The starting design was a 126-residue nanobody directed against ParE, a plasmid stabilization system protein from Cyclobacteriaceae. It had no well-defined pose on the target, so none of its residues could be assigned a partner. All structures and binding changes described here were computed, not measured in the laboratory. Residues are numbered sequentially along each chain, not by an antibody scheme.

Target sequence: MDERVIWTDEAEDQFFNVLDYWKNRTQSYSYPIKIKEELDQRILFILENPLIGKESEIPGVRSLNFLKYFKIIYGIYKGQLVILNFWDMRQDPEGNPFS

Starting nanobody: QVQLVESGGGLVQAGGSLRLSCAASGRTIGWYDMGWFRQAPGKEREIVGAITALIGNTYYADSVRGRVTISRDYAQNTVYLQMNSLKPEDTAVYYCAANISTSGRRLTSEENYDYWGQGTQVTVSS

Predicted complex (target, then binder):
Amino acid sequence: MDERVIWTDEAEDQFFNVLDYWKNRTQSYSYPIKIKEELDQRILFILENPLIGKESEIPGVRSLNFLKYFKIIYGIYKGQLVILNFWDMRQDPEGNPFS
Amino acid sequence: QVQLVESGGGLVQAGGSLRLSCAASGRTIGWYDMGWFRQAPGKEREIVGAITALIGNTYYADSVRGRVTISRDYAQNTVYLQMNSLKPEDTAVYYCAANISTSGRRLTSEENYDYWGQGTQVTVSS
Repeated sequence: MDERVIWTDEAEDQFFNVLDYWKNRTQSYSYPIKIKEELDQRILFILENPLIGKESEIPGVRSLNFLKYFKIIYGIYKGQLVILNFWDMRQDPEGNPFS
Repeated sequence: QVQLVESGGGLVQAGGSLRLSCAASGRTIGWYDMGWFRQAPGKEREIVGAITALIGNTYYADSVRGRVTISRDYAQNTVYLQMNSLKPEDTAVYYCAANISTSGRRLTSEENYDYWGQGTQVTVSS
């Protein structure tokens, strides 16, 4: 069975920037590991239940929160899960493009 | 995002050992599932082994089980493939690959890897 999870370049950058931030802030890989483990569980859950996330104003785009502060923005296109964005809501971005 | 460069290939006698290196730049190797693949002349590229992001669980193909070890060095941002008890049938170009996989599915499937090195030749003489 082919893998059905694709990360956009933007989402990959967002995810790794969050991991880098927390590794540097805590001087440890422990929290980055927890973030990754919880993300993995949510992605598996989405793959099994594609409509579980909250619908957005944009057709076909959904979101799911985990660990209270993290949000995955995703869609299903041609049977593939595409991760469009990854957000840490504790990190207030200037110009907040997602609010 | 990440660039990968393999090194350490060469000519080695059967029964010998060789350590391949995969140096990464751009991102820490710890964020990726990393795979080692090989392609012998006239054959399809096949998995040798893989190591998962962060936790570092390892998987090895049956053809090399017990003879290879994958490890990481965060300070050098490098993944290693230690190969022992080499056989002529291990002769191949060896490739390092990386994937931002969050499911752990199909670490052995080359189509799941987005970033690839150029490869390094290993030749095992009898």

## Mutant 1: L54Y/Y115Q

Leu54 in the nanobody's CDR2 became a larger aromatic residue, and Tyr115 in CDR3 a polar amide. All told, the mutant was predicted to bind more weakly than the starting design. Its pose was also uncertain, leaving no contacts to explain the loss.

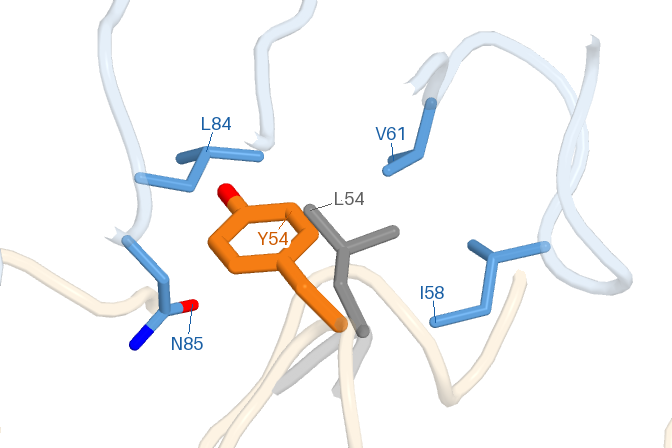
L54Y overlaid near target Ile58, Val61 and Leu84, with the old side chain gray, the new one orange and target residues blue. Only one of the repeated predictions is pictured each time, with dashes for its possible hydrogen bonds; the description keeps to bonds found in a majority of the models.

## Mutant 2: R27N/T102R

These edits removed a positive charge from CDR1 and added one to CDR3. The mutant was expected to associate less readily than the starting design. Moving the charge produced no settled pose.

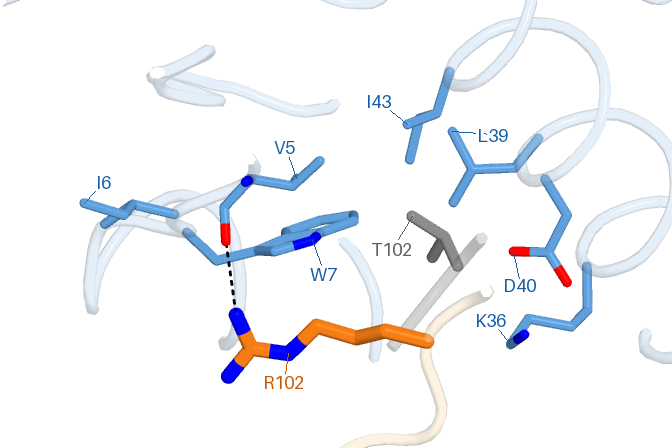
T102R with target Val5, Trp7, Lys36 and Asp40.

## Mutant 3: R27D/E111N

The charge at position 27 in CDR1 was reversed, and Glu111 in CDR3 was neutralized. Compared with the starting design, predicted binding was weaker. The nanobody still could not be placed reliably.

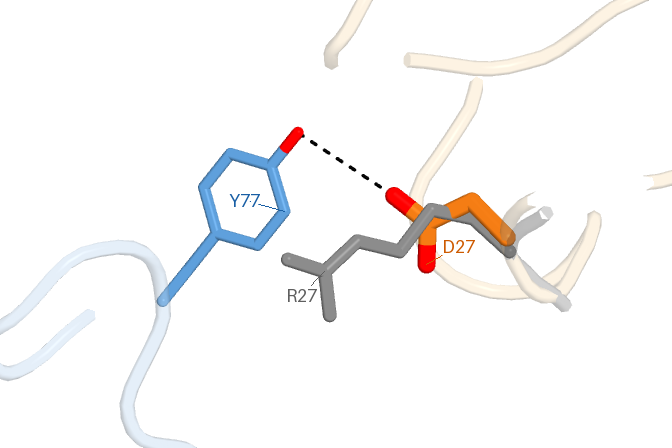
R27D overlaid near target Tyr77.

## Mutant 4: T28R/Y32S

Within CDR1, Thr28 became a long cationic residue and Tyr32 lost its ring. Against the target, this mutant performed worse in the model than the starting design. No interface emerged from which to judge either edit.

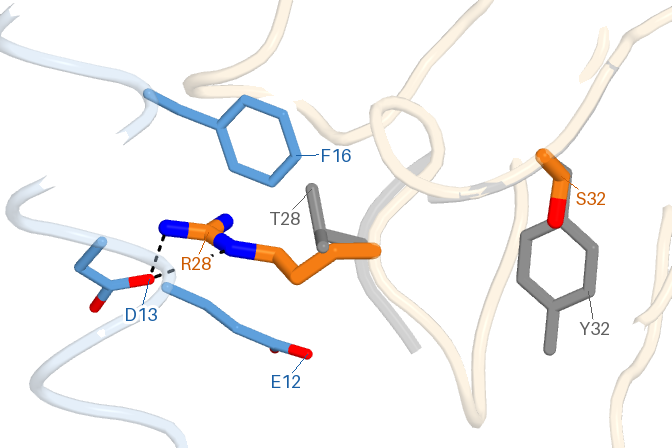
T28R/Y32S overlaid near target Glu12, Asp13 and Phe16.

## Mutant 5: R27L/L54Y

A hydrophobic leucine replaced Arg27 in CDR1, alongside tyrosine at position 54 in CDR2. With these edits, predicted binding was diminished. The pose remained unresolved, and although L54Y had now appeared in two weaker mutants, it had not been tested alone.

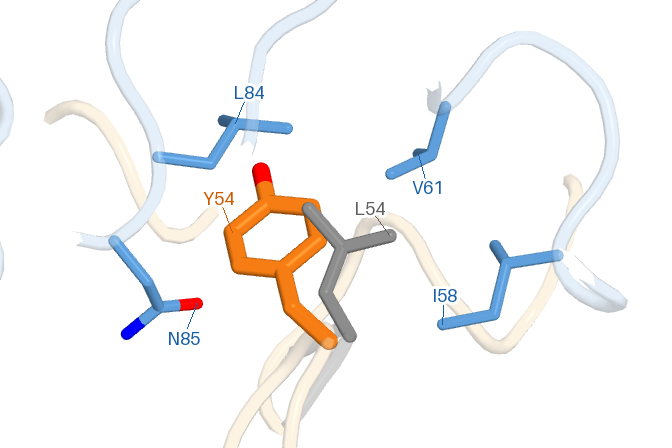
L54Y overlaid near target Ile58, Val61, Leu84 and Asn85.

## Mutant 6: Y32L/N112R

Tyr32 in CDR1 became aliphatic, and Asn112 in CDR3 gave way to a positive charge. The computed result was a loss relative to the starting design. No dependable contacts were available to account for it.

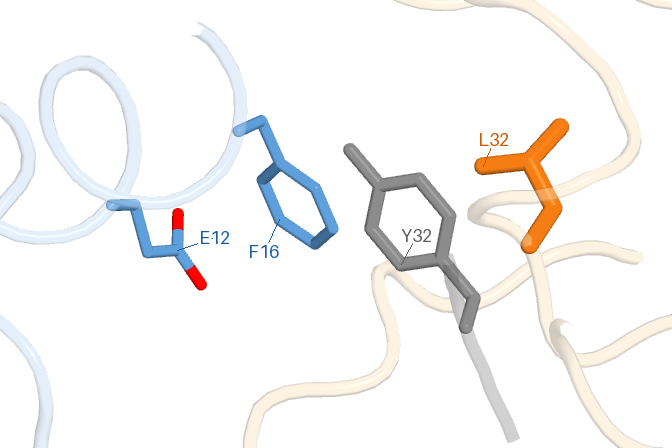
Y32L with target Glu12 and Phe16.

## Mutant 7: W31D/S103P

A small acid replaced the indole of Trp31 in CDR1, and a rigid proline replaced Ser103 in CDR3. Overall, the mutant was predicted to bind more weakly. It had no defined pose, and the two effects could not be separated.

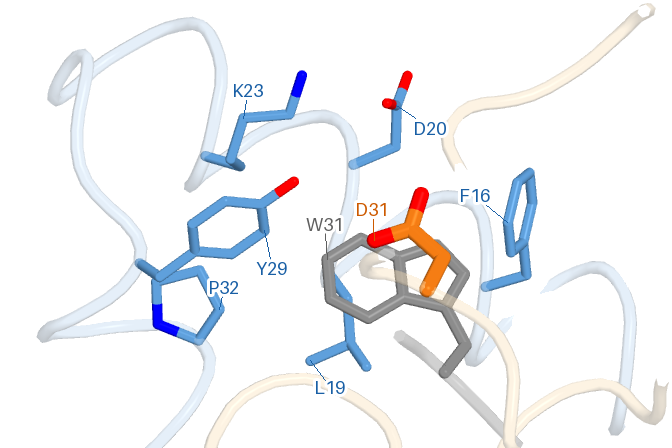
W31D with target Phe16, Leu19, Asp20 and Tyr29.

## Mutant 8: Y32K/I55D

Charges replaced two largely hydrophobic side chains, Tyr32 in CDR1 and Ile55 in CDR2. The mutant was expected to associate less readily than the starting design. Losing nonpolar surface may have mattered, but the placement was too uncertain to tell.

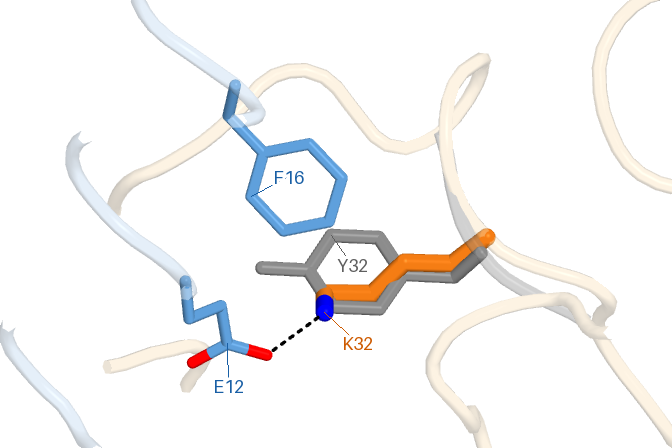
Y32K with target Glu12 and Phe16.

## Mutant 9: R27E/R105T

Two arginines were removed, one for an acid in CDR1 and one for threonine in CDR3. Set against the starting design, modelled binding was weaker. The pose stayed undefined, though every mutant lacking Arg27 had so far lost ground.

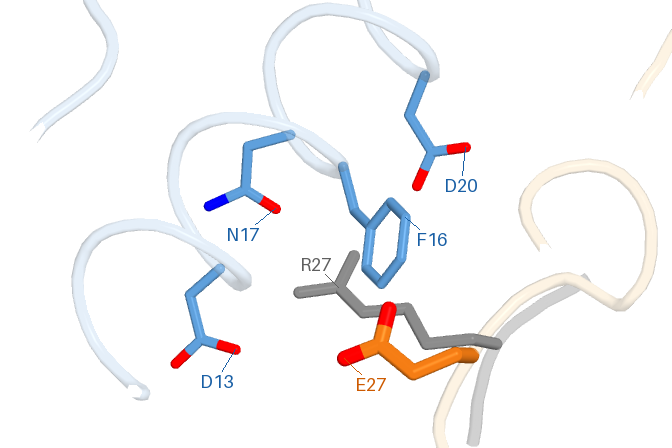
R27E with target Asp13, Phe16, Asn17 and Asp20.

## Mutant 10: T102D/S103K

Two neighboring hydroxyl residues in CDR3 took on opposite charges. The mutant was predicted to perform on par with the starting design. It gained no clear pose, and the original sequence remained the best design so far.

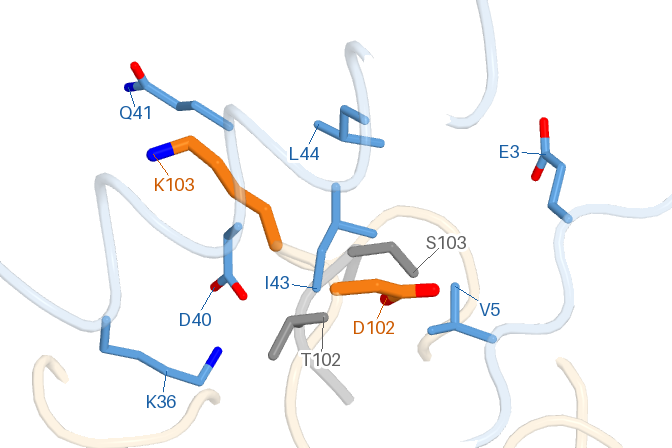
T102D/S103K with target Val5, Lys36, Asp40 and Leu44.

## Mutant 11: T28N/R105Y

Thr28 in CDR1 became asparagine and Arg105 in CDR3 became tyrosine; neither original residue had an assignable partner. In the presence of these edits, predicted binding was greatly enhanced, and the mutant became the best design so far.

A defined pose now appeared, in which Asn28 hydrogen-bonded to Tyr29 in the target's helical region. Tyr105 made no consistent contact. The amide may have helped to anchor CDR1, or removing Arg105 may have relieved an unfavorable interaction, but neither edit was isolated.

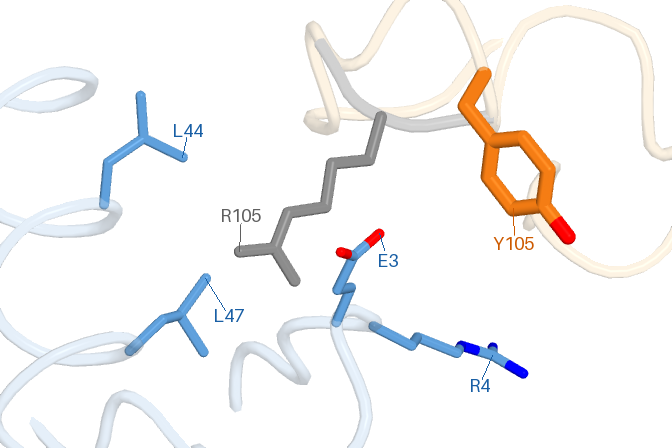
R105Y with target Glu3, Arg4, Leu44 and Leu47.

## Mutant 12: S101G/S103P

With T28N/R105Y carried forward, two CDR3 serines that lacked lasting target contacts became glycine and proline. The computed result was a large gain over the best design so far, and both edits were kept.

The Gly101 backbone hydrogen-bonded to target Lys36, while Pro103 lay against target Asp40, Ile43 and Leu44. Between them, the unchanged Thr102 acquired a hydrogen bond to Trp7 in the target's strand. Glycine permits unusual backbone angles, and proline restricts the chain while offering a nonpolar ring, so together they may have shaped the loop to fit. S103P had also been part of the weaker mutant 7, which suggested that its value depended on the accompanying residues.

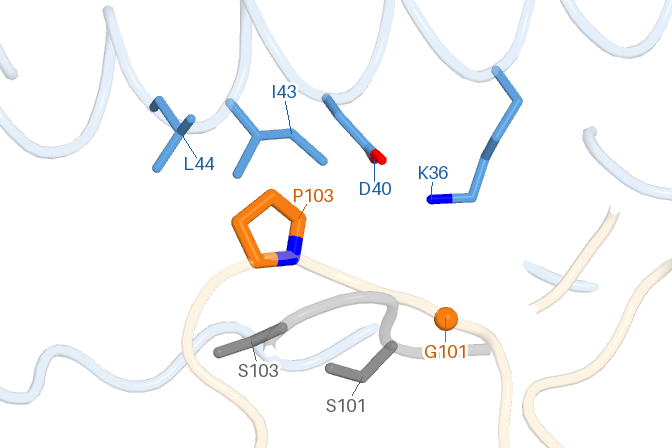
S101G/S103P with target Lys36, Asp40, Ile43 and Leu44.

## Mutant 13: R27S/I100V

Both edits shortened side chains in the new best design. In CDR1, Arg27 had formed salt bridges with target Asp13 and Asp20, hydrogen-bonded to Asn17 and rested on Phe16. In CDR3, Ile100 had nestled among target Trp7, Glu12, Phe15 and Phe16. All told, the mutant was predicted to bind far more weakly.

The defined pose was lost. Serine has neither the charge nor the reach to bridge two aspartates, and valine may have underfilled the aromatic patch.

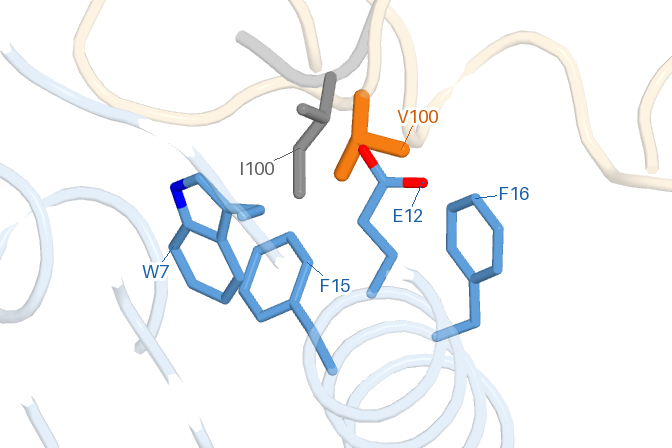
I100V with target Trp7, Glu12, Phe15 and Phe16.

## Mutant 14: G101D/T102L

These CDR3 edits replaced Gly101, whose backbone had bonded to target Lys36, and Thr102, which had touched target Val5 and hydrogen-bonded to Trp7. The mutant was expected to associate much less readily than the best design so far.

It could no longer be placed reliably. Although aspartate might in principle pair with Lys36, any side chain here could crowd or distort the loop, and leucine lacks threonine's hydroxyl.

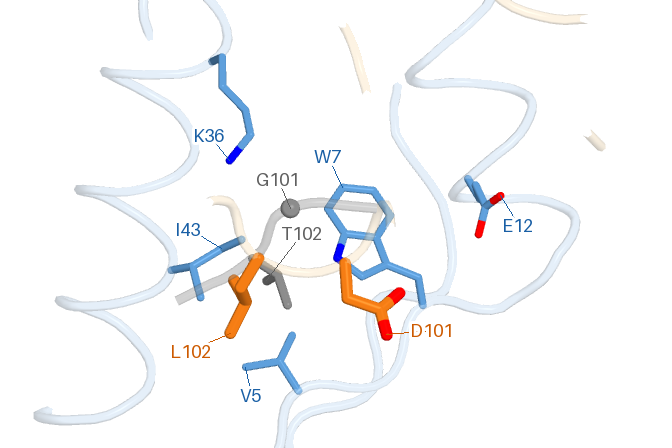
G101D/T102L overlaid on the earlier pose, with target Val5, Trp7 and Lys36.

## Mutant 15: W31R/I100Y

Trp31 in CDR1 had spread across target Phe16, Leu19, Asp20, Lys23, Tyr29 and Pro32, also hydrogen-bonding to Asp20. It became arginine, while Ile100, on the aromatic patch, became tyrosine. Relative to the best design so far, predicted binding was far weaker.

No clear pose survived. Arginine probably could not replace the broad indole surface, and tyrosine may have been too bulky. Mutants with smaller and larger residues at position 100 had now both fared badly, hinting at a tight fit, though each carried a second edit.

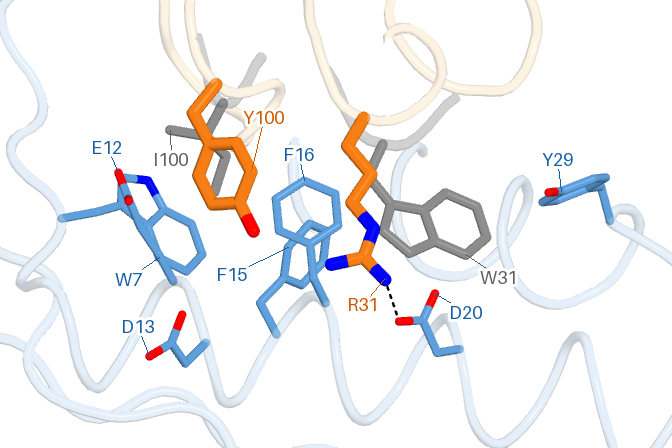
W31R/I100Y with target Trp7, Phe15, Phe16, Asp20 and Tyr29.

## Mutant 16: T102L/Y115T

These edits replaced two CDR3 residues that had hydrogen-bonded to the target, Thr102 to Trp7 and Tyr115 to Glu12. In the model, the mutant performed worse than the best design so far.

The pose held, and Leu102 lay against Val5 and Trp7, but both hydrogen bonds were gone and Thr115 had no regular partner. Nonpolar contact apparently did not make up for them. Since T102L was compatible with the pose here, G101D was the likelier cause of its loss in mutant 14.

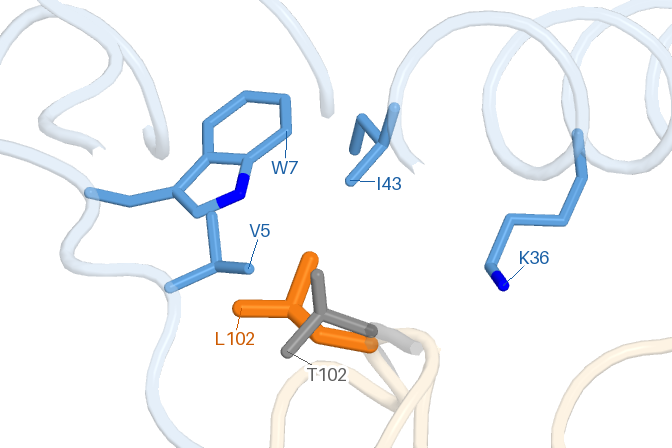
T102L with target Val5, Trp7, Lys36 and Ile43.

## Mutant 17: R27F/Y115R

Phenylalanine replaced Arg27, the partner of target Asp13 and Asp20, and arginine replaced Tyr115, the partner of target Glu12. With these edits, modelled binding was sharply diminished.

The pose became uncertain. A phenyl ring could conceivably meet Phe16 but cannot form salt bridges, and a positive charge at position 115 evidently offered no rescue.

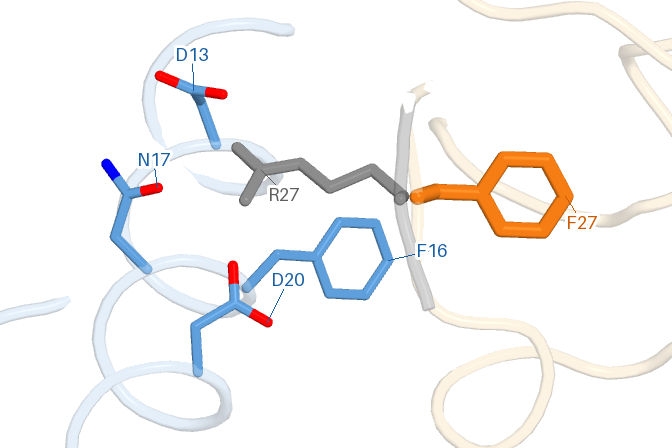
R27F overlaid on the earlier pose, with target Asp13, Phe16, Asn17 and Asp20.

## Mutant 18: R27Y/G104R

Arg27, which had bridged the target's aspartates, became tyrosine, and Gly104 in CDR3, which had only grazed target Glu3, became arginine. The computed result was a large loss relative to the best design so far.

Again there was no settled pose. Like every other replacement tried at position 27, tyrosine lacked the positive charge, the simplest shared explanation. Arg104 may also have disturbed the loop beside Pro103.

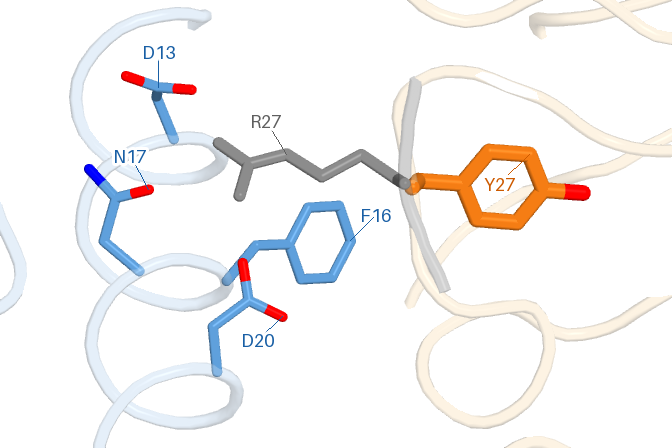
R27Y overlaid on the earlier pose, with target Asp13, Phe16, Asn17 and Asp20.

## Mutant 19: L54F/P103V

Leu54 in CDR2 had lain against target Pro32, Ile33 and Lys36, and Pro103 in CDR3 against target Asp40, Ile43 and Leu44. Both were exchanged for other nonpolar residues. Overall, the mutant was predicted to bind far more weakly.

Both replacements kept these partners, and Phe54 also reached target Leu19, but Ile100 lost touch with target Phe15. Such small contact changes hardly explained the size of the loss. The larger ring may have shifted the nanobody, or CDR3 may have loosened without proline.

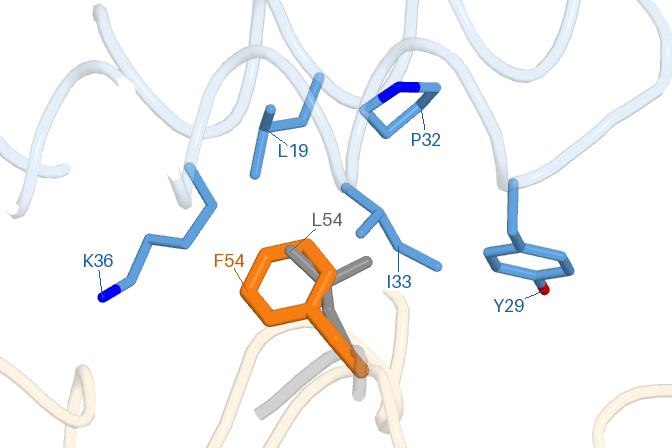
L54F with target Leu19, Pro32, Ile33 and Lys36.

## The final design

The best design overall was mutant 12, carrying T28N/S101G/S103P/R105Y. It was predicted to bind far better than the starting design, with a well-defined interface.

Final nanobody: QVQLVESGGGLVQAGGSLRLSCAASGRNIGWYDMGWFRQAPGKEREIVGAITALIGNTYYADSVRGRVTISRDYAQNTVYLQMNSLKPEDTAVYYCAANIGTPGYRLTSEENYDYWGQGTQVTVSS

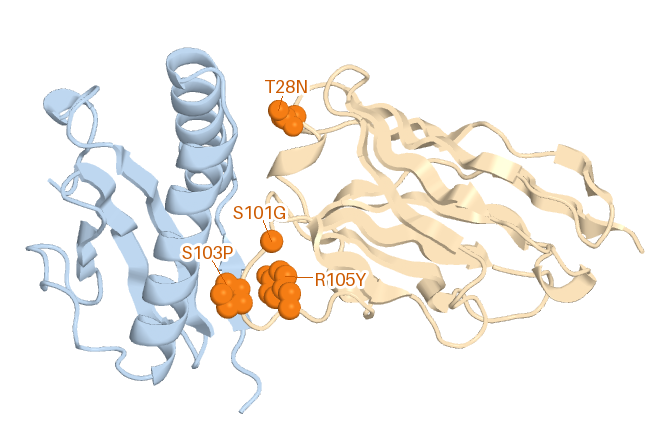
The final complex, with the target pale blue, the nanobody pale orange and side chains differing from the start as orange spheres.

The predictions favored a binder covering both the target's helical surface and its N-terminal strand. In CDR1, they favored a long, positively charged Arg27 for target Asp13 and Asp20, a broad aromatic Trp31 between Phe16 and Pro32, and a hydrogen-bonding Asn28 for Tyr29. Nanobody Tyr32 and framework Tyr74 added packing on target Phe16 and Tyr29, respectively, while the aliphatic Leu54 and Ile55 of CDR2 flanked target Ile33.

In CDR3, they favored a medium-sized hydrophobic Ile100 on the aromatic patch, followed by Gly101, Thr102 and Pro103, which supplied a backbone bond to target Lys36, a hydrogen bond to Trp7 and a compact ring against Ile43 and Leu44. Tyr105 packed against target Val5 and bonded to its backbone in the final model. Tyr115 bonded to target Glu12, although nanobody Asp114 lay close to the same acid, a possible repulsion that went untested.

The predictions disfavored removing the charge at position 27 or the ring at 31, resizing Ile100, enlarging Leu54, replacing Gly101 or Pro103, and giving up the hydroxyls at 102 and 115. Because all edits were made in pairs, these preferences for individual positions remained inferences.